# Side-chain replacements in a minibinder against a phage gp6-like head-tail connector protein

The binder covers a surface of the phage gp6-like head-tail connector protein from Pseudomonadota formed by the end of a helix, the acidic, proline-rich loop that follows it, and residues near the C-terminus. All structures and binding outcomes described here are computed, and none comes from an experiment.

Target sequence: MPTPTLEQAKLHLRVDFDADDTLITSLLAAAVESASNYLGRPIPWPRLDSDGEPVLDQDGEPIEEPVPESVNAAIKLELGALYANREPGAPVSSSAFRALLMPYRIGIGV

Starting minibinder, 88 residues: DSLYSGPNLILPMPKDKRERRRVRRILRRIVERFNAELRREGLREAWVNFEPIPRRNGEAQIRFFLSGLSAEQIERLKAEVARALAAQ

The predicted pose of the binder on its target:
Amino acid sequence: MPTPTLEQAKLHLRVDFDADDTLITSLLAAAVESASNYLGRPIPWPRLDSDGEPVLDQDGEPIEEPVPESVNAAIKLELGALYANREPGAPVSSSAFRALLMPYRIGIGV
Amino acid sequence: DSLYSGPNLILPMPKDKRERRRVRRILRRIVERFNAELRREGLREAWVNFEPIPRRNGEAQIRFFLSGLSAEQIERLKAEVARALAAQ
Repeated sequence: MPTPTLEQAKLHLRVDFDADDTLITSLLAAAVESASNYLGRPIPWPRLDSDGEPVLDQDGEPIEEPVPESVNAAIKLELGALYANREPGAPVSSSAFRALLMPYRIGIGV
Repeated sequence: DSLYSGPNLILPMPKDKRERRRVRRILRRIVERFNAELRREGLREAWVNFEPIPRRNGEAQIRFFLSGLSAEQIERLKAEVARALAAQ
């Protein structure tokens, strides 16, 4: 599963107009980055071999793990918080945000 | 002469696999020590990690991921990484 699209983000926010599309796209990117920093890994993250090298498919492209539904839920939760509170400065991550991400907060480059 | 490029903390990696493994071991020790210090200071939600990322041109790179660190802590991390890699 990829990260949320703009359309999926708008459905989550209950926004049915286009005037905020640029803003929502920017906040969605910020939400993904926030989740990525908490997880300590890129989203989506690459599959790694025992040497810590990305696993490649037969075309030489990195194999990426599908994004878990709980991770996408955390991204949408953070997006909702950012959209509701559009003032300068990063919002403080909620306990629900952290709880959704914690199971995937595992080993570094292993 | 920055070891980092772009808007994120991204470190280029050697083309040689053996050298990449050596760099990863160095970075792992630094990160583990840094995180242990964060725990001792009671900063339970602060931590640092790194992961490989593929680049468009196929070259391997490392991205650092930072959570709950102050600007001073980030600069210390960068300095420690730079010193360790320069010392080999």

Each trial modifies the baseline, meaning the best design up to that point, and is compared with it.

## 1. W47->R/Q61->V

Binder W47, in strand 3, lies against target Y38, L39, G40 and R105 and hydrogen-bonds to the Y38 backbone. Binder Q61, in strand 4, has no lasting contact. After these replacements, predicted affinity is higher, and both are carried forward.

R47 rests against target R105 despite their like charges and bonds to the target I106 backbone. Binder E45 trades its salt bridge with target R98 for hydrogen bonds to Y38 and R105. These polar contacts may explain the gain, although neither replacement is tested alone.

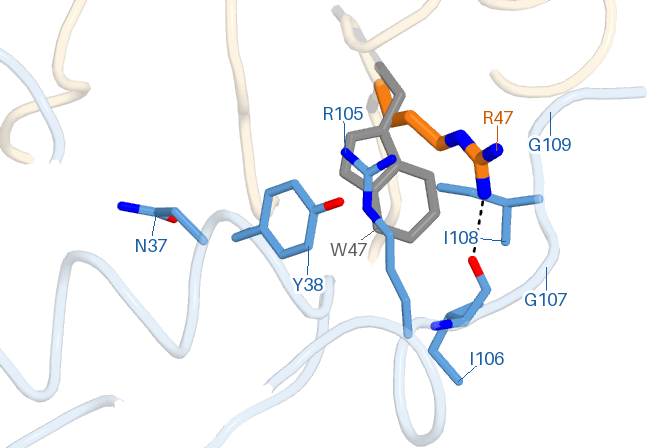
W47->R, with the old side chain gray, the new one orange, and target N37, Y38 and R105 to G109 blue. Dashes in these pictures mark polar contacts in a single prediction; only those that persist from model to model count as bonds in the text.

## 2. F50->M

Binder F50, in strand 3, has no persistent target partner. The variant's computed binding is weaker than the baseline's. M50 also lacks a partner, so the contacts do not explain the loss; the aromatic ring may support the binder's own fold.

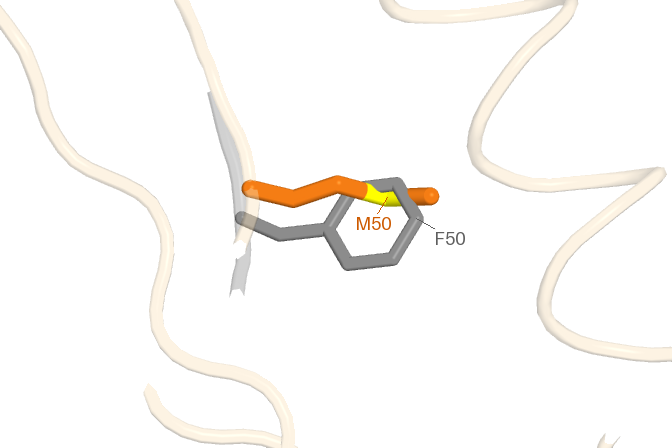
F50->M, with no target residue near enough to draw.

## 3. Y4->E/I53->W

Binder Y4, in strand 1, makes no stable contact, while I53, in strand 3, rests on target P42. Given these replacements, the variant is expected to fall far short of the baseline. It cannot be placed reliably on the target, and neither replacement can be singled out.

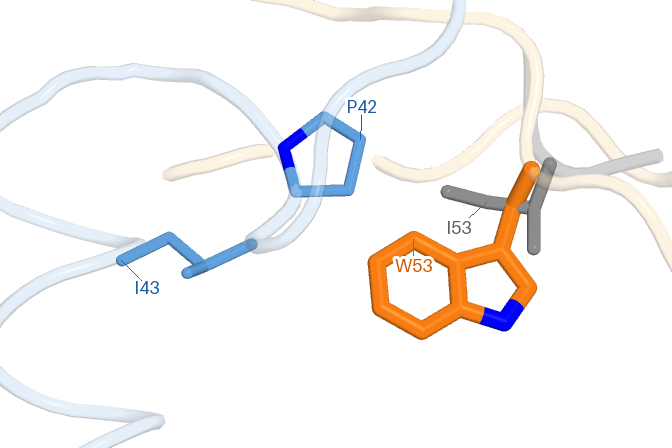
I53->W beside target P42 and I43.

## 4. E51->G

Binder E51, in strand 3, lies against target R41 and P42. After the replacement, modelled affinity is higher, and G51 joins the baseline.

Glycine keeps neither contact, but binder R63 gains a hydrogen bond to target N37. Removing the side chain may let the sheet settle more favorably against the target.

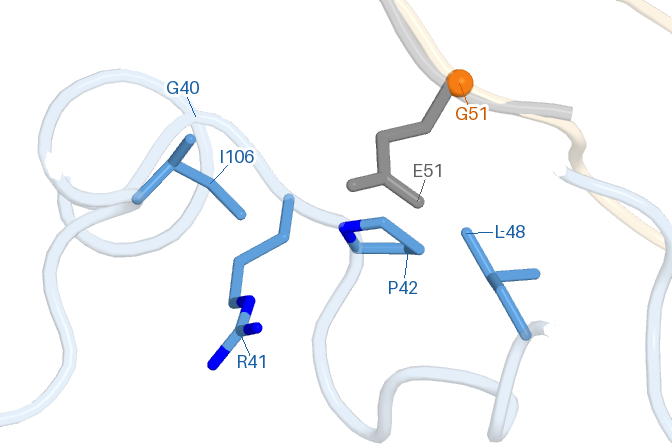
E51->G with target G40, R41, P42, L48 and I106.

## 5. R20->G/L66->V

Binder R20, in helix 1, forms a salt bridge with target E53, and binder L66, in strand 4, grazes target N37. This variant's predicted binding is weaker than the baseline's.

V66 keeps the marginal contact, whereas G20 has none, and binder R21 loses its salt bridge to target D51. Reduced charge pairing with the acidic loop is a plausible cause, though not an isolated one.

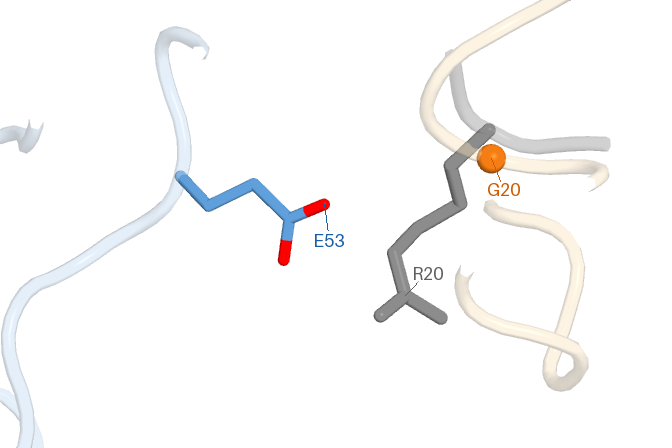
R20->G beside target E53.

## 6. L66->I

Binder L66 sits at the edge of contact with target N37. Given isoleucine, the variant is expected to roughly equal the baseline, which retains leucine. I66 touches N37 just as lightly, suggesting that branching matters little here.

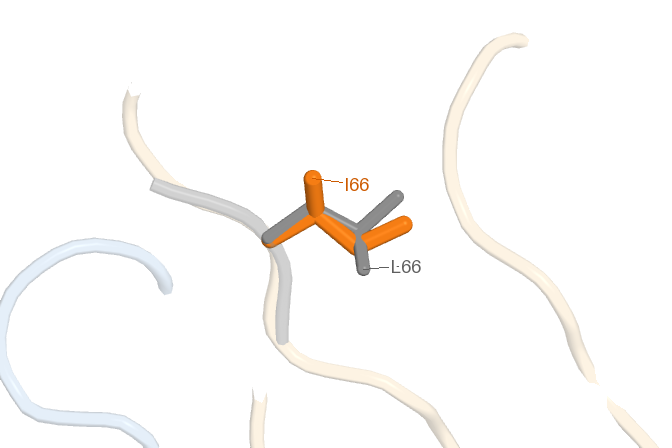
L66->I, with no target residue close enough to show.

## 7. R47->Q/S67->K

Binder R47 contacts target R105 and the I106 backbone, while binder S67, in strand 4, brushes target N37, Y38 and R105. After the replacements, computed affinity is much lower.

Q47 hydrogen-bonds to target R105 and the N37 and Y38 backbones, and K67 leans on target Y38. The binder shifts, and its E45 loses hydrogen bonds to target Y38 and R105 and its R21 the bridge to target D51. The new contacts apparently fail to compensate.

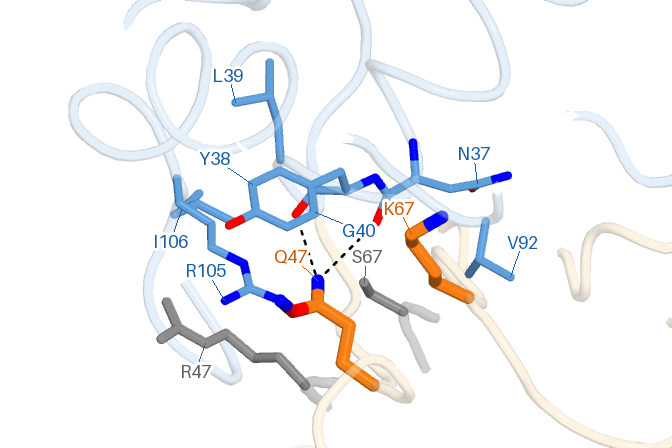
R47->Q/S67->K with target N37 to G40, V92, R105 and I106.

## 8. R63->Y

Binder R63, in strand 4, hydrogen-bonds to target N37. The tyrosine variant's modelled binding is weaker than the baseline's. Y63 only skims target E33 and N37, although binder L66 regains a backbone bond to N37. A flexible arginine probably reaches this polar helix more easily than a rigid ring does.

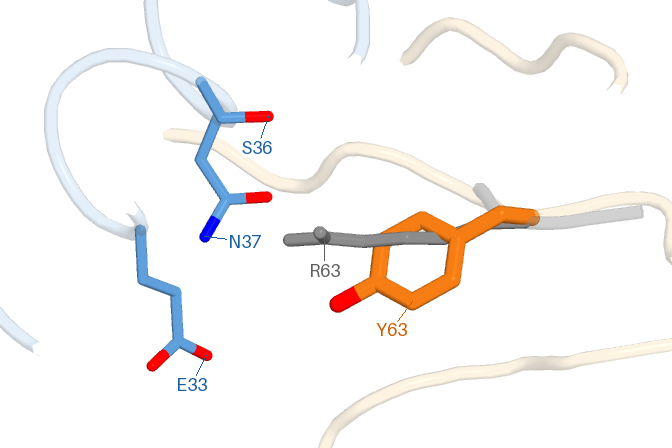
R63->Y with target E33, S36 and N37.

## 9. N49->E

Binder N49, in strand 3, sits against target G40 and hydrogen-bonds to its backbone. Given glutamate, the variant is expected to bind far more weakly than the baseline. No dependable bound arrangement emerges. An amide can donate hydrogen bonds to backbone carbonyls and a carboxylate cannot, which may account for the loss.

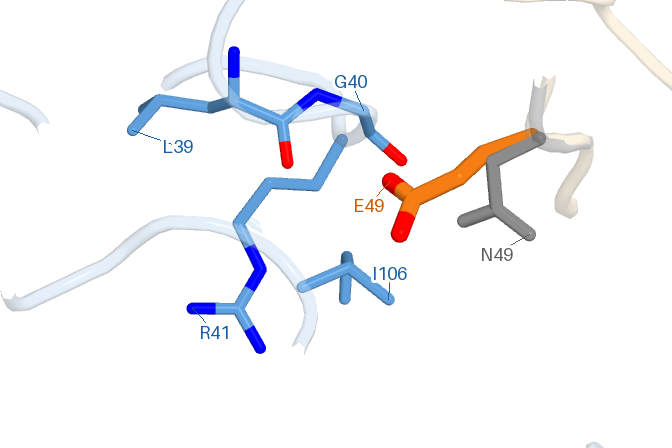
N49->E, superposed on the earlier design's pose, with target L39, G40, R41 and I106.

## 10. E45->D/R63->A

Binder loop residue E45 hydrogen-bonds to target Y38 and holds R105 by a salt bridge and a backbone bond. Binder R63 bonds to target N37. After both replacements, predicted affinity is much lower.

Neither new residue maintains contact, the binder moves, and its N49 releases the target G40 backbone. The shorter side chains probably lack the necessary reach, but their effects cannot be separated.

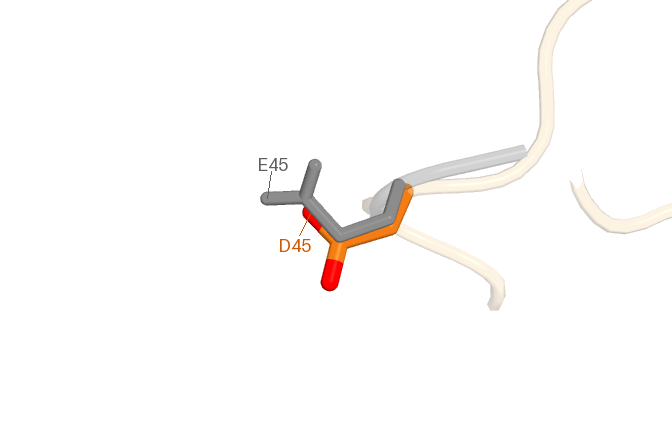
E45->D, with the old binder superposed on the new pose and no target residue near enough to draw.

## 11. E45->D/F65->L

Binder E45 engages target Y38 and R105, while binder F65, in strand 4, covers target N37, G40, R41 and P42. This variant's computed binding is far weaker than the baseline's. Its position on the target is uncertain; the shorter acid, the missing ring or both could be responsible.

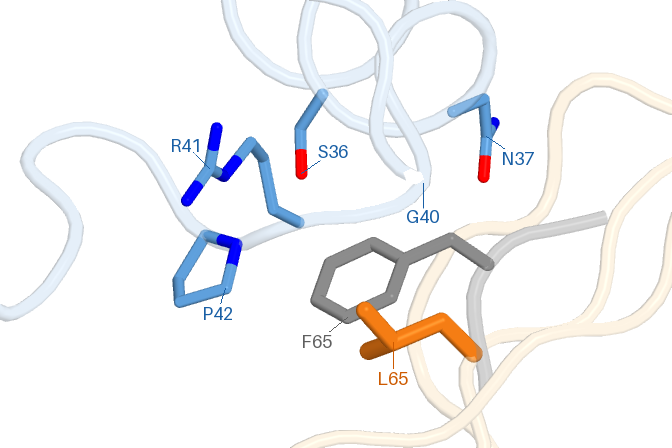
F65->L with target S36, N37, G40, R41 and P42.

## 12. E45->L/F65->M

The same binder positions change, E45 beside target Y38 and R105, and F65 over target N37 and G40 to P42. Given these replacements, the variant is expected to fall well below the baseline. No reliable complex results. Leucine cannot form a salt bridge and methionine lacks a flat aromatic face, and either may matter.

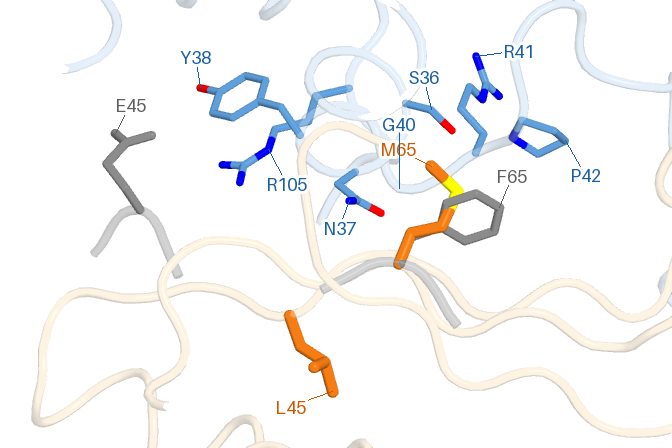
E45->L/F65->M, superposed on the earlier design's pose, with target S36 to Y38, G40 to P42 and R105.

## 13. S2->L/I53->W

Binder loop residue S2 has no regular partner, and I53 lies on target P42. After the replacements, modelled affinity is higher, and both enter the baseline.

L2 makes no lasting contact, while W53 stays on target P42. Binder K17 gains packing against target D51, binder R47 bonds to the target L39 backbone, and binder E45 switches from target Y38 and R105 to R98. Aromatic rings often suit proline, but W53 also features in the loss in trial 3, so any benefit seems to depend on the surrounding sequence.

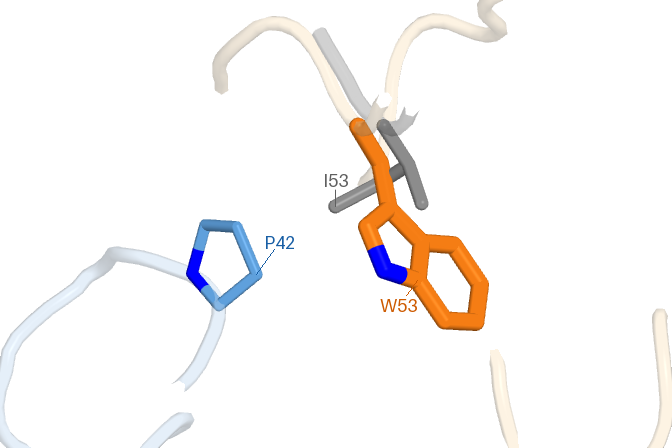
I53->W beside target P42.

## 14. P7->R/R47->Y

Binder loop residue P7 touches target E33. Binder R47 bonds to the target L39 and I106 backbones and lies along R105 and I108. The variant's predicted binding is far weaker than the baseline's.

R7 forms a salt bridge with target E33, and Y47 keeps the bond to I106 but not to L39. Binder N49 loses a bond to the target I106 backbone, and binder E45 leaves target R98 for Y38 and R105. Disturbed backbone bonding or the loss of proline's rigidity may outweigh the new salt bridge.

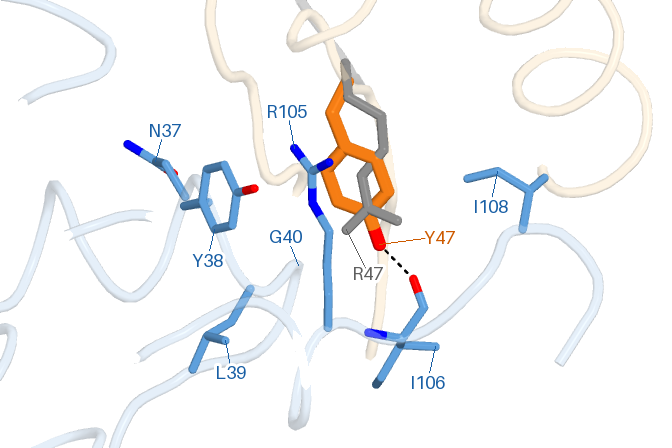
R47->Y with target N37 to G40, R105, I106 and I108.

## 15. N35->Q

Binder N35, in helix 1, only just reaches target I108. Given glutamine, the variant is expected to fall far short of the baseline.

Q35 and binder E32 now press against target I108, while binder R47 loses its contact with I108 and its bond to the target L39 backbone. The longer side chain may compete with R47 for the target's tail.

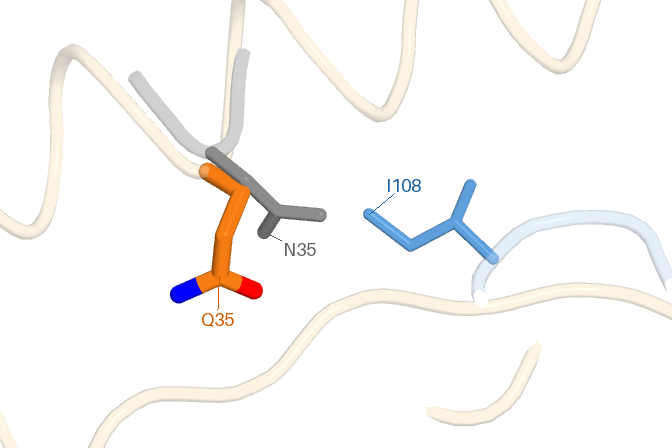
N35->Q beside target I108.

## 16. Y4->E

Binder Y4 has no sustained contact with the target. After the replacement, computed affinity is about the same, and the baseline keeps tyrosine. E4 likewise finds no partner. This variant contains both replacements of trial 3, so their effect apparently depends on binder G51, L2 or both.

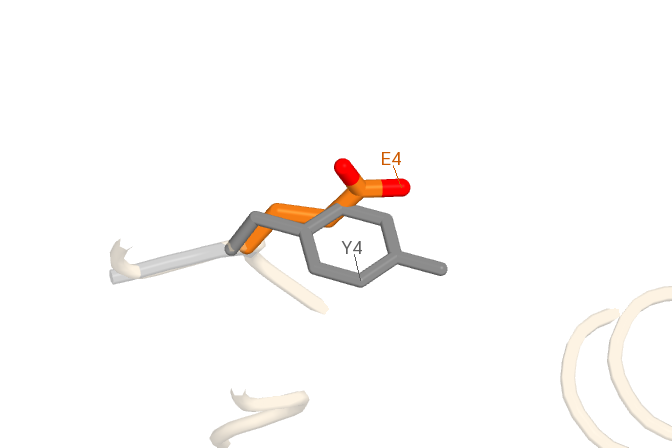
Y4->E, with no target residue within drawing range.

## 17. Y4->E/F50->M

Binder Y4 remains without a partner, but F50 now rests on target G109. The variant's modelled binding is far weaker than the baseline's, and its placement is unresolved. Since Y4->E alone is about neutral, suspicion falls on M50 or on the combination.

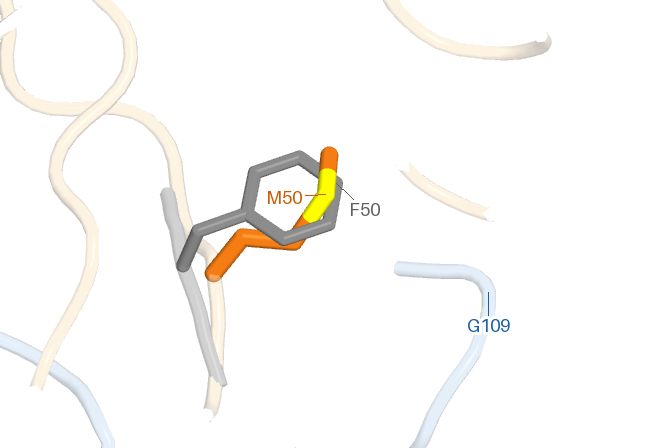
F50->M beside target G109.

## 18. F50->M

Binder F50, lying on target G109, is now replaced alone. Given methionine, the variant is expected to bind much more weakly than the baseline. Again no trustworthy complex emerges, so the loss does not require E4. The penalty exceeds that in trial 2, perhaps because the ring now supports the target's tail as well as the binder's fold.

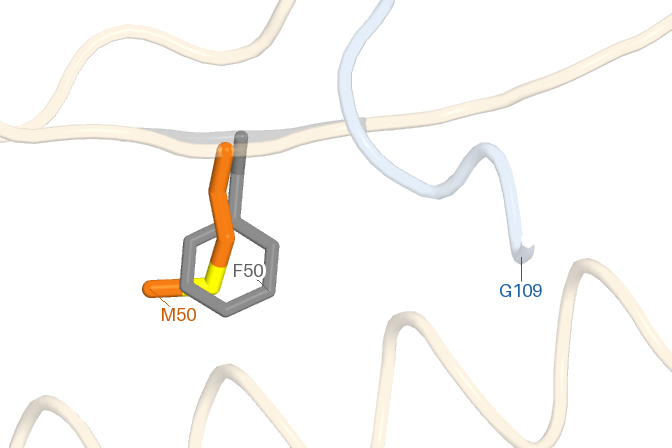
The single replacement F50->M, with target G109.

## 19. P52->Q/A60->R

Binder P52, in strand 3, lies against target P54, while binder A60, in strand 4, has no stable contact. After the replacements, predicted affinity is much lower.

Both new residues touch target P54, with Q52 bonding to the target G52 backbone and R60 pairing with target E53. However, the binder's own P54 loses target P46 and P62. The added polar contacts may come at the expense of close packing between prolines.

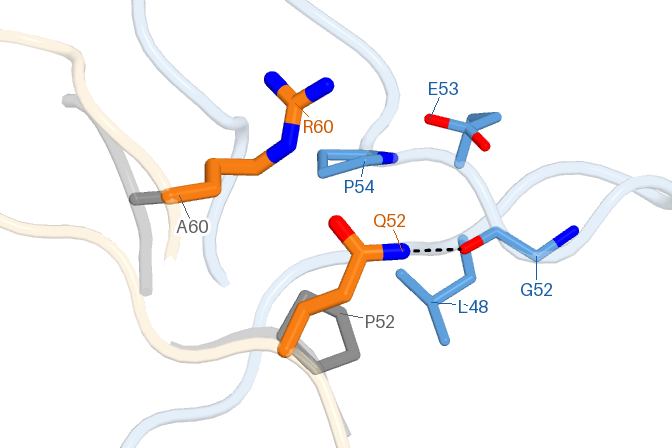
P52->Q/A60->R with target L48, G52, E53 and P54.

## The resulting design and the target's preferences

The best design is that of trial 13. It carries S2->L/W47->R/E51->G/I53->W/Q61->V and is predicted to bind far better than the starting design, through a confidently modelled interface.

Final sequence: DLLYSGPNLILPMPKDKRERRRVRRILRRIVERFNAELRREGLREARVNFGPWPRRNGEAVIRFFLSGLSAEQIERLKAEVARALAAQ

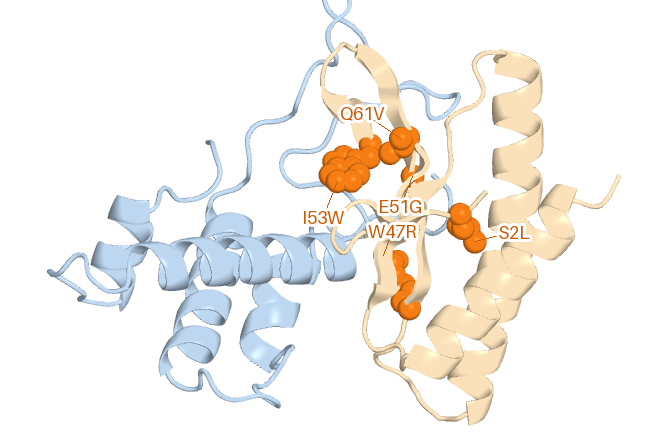
The final complex, with the target pale blue, the binder pale orange, and side chains that differ from the start as orange spheres.

The predictions favor a binder whose sheet offers hydrogen-bond donors to the target's backbone. In the final complex, binder R47 bonds to target L39 and I106, and binder N49 to target I106, G107 and G109. They also favor rings against the target's glycines and prolines: binder F65 over target G40 to P42, F50 on target G109, W53 on target P42, and binder prolines 52 and 54 along the proline-rich loop. Glycine is preferred to glutamate at binder position 51.

Around this center, long charged side chains are favored. Binder K17, R20, R21 and R24 face target D51 and E53, binder E45 pairs with a target arginine, and binder R63 reaches target S36 or N37. Support for individual residues is firmest at binder N35, N49, F50, G51 and R63, where single replacements isolate the effect.

The predictions argue against an acid at binder position 49, methionine at 50, glutamine at 35 and tyrosine at 63. They also disfavor combinations that shorten E45, remove the F65 ring, or add local contacts while displacing existing backbone bonds and proline packing.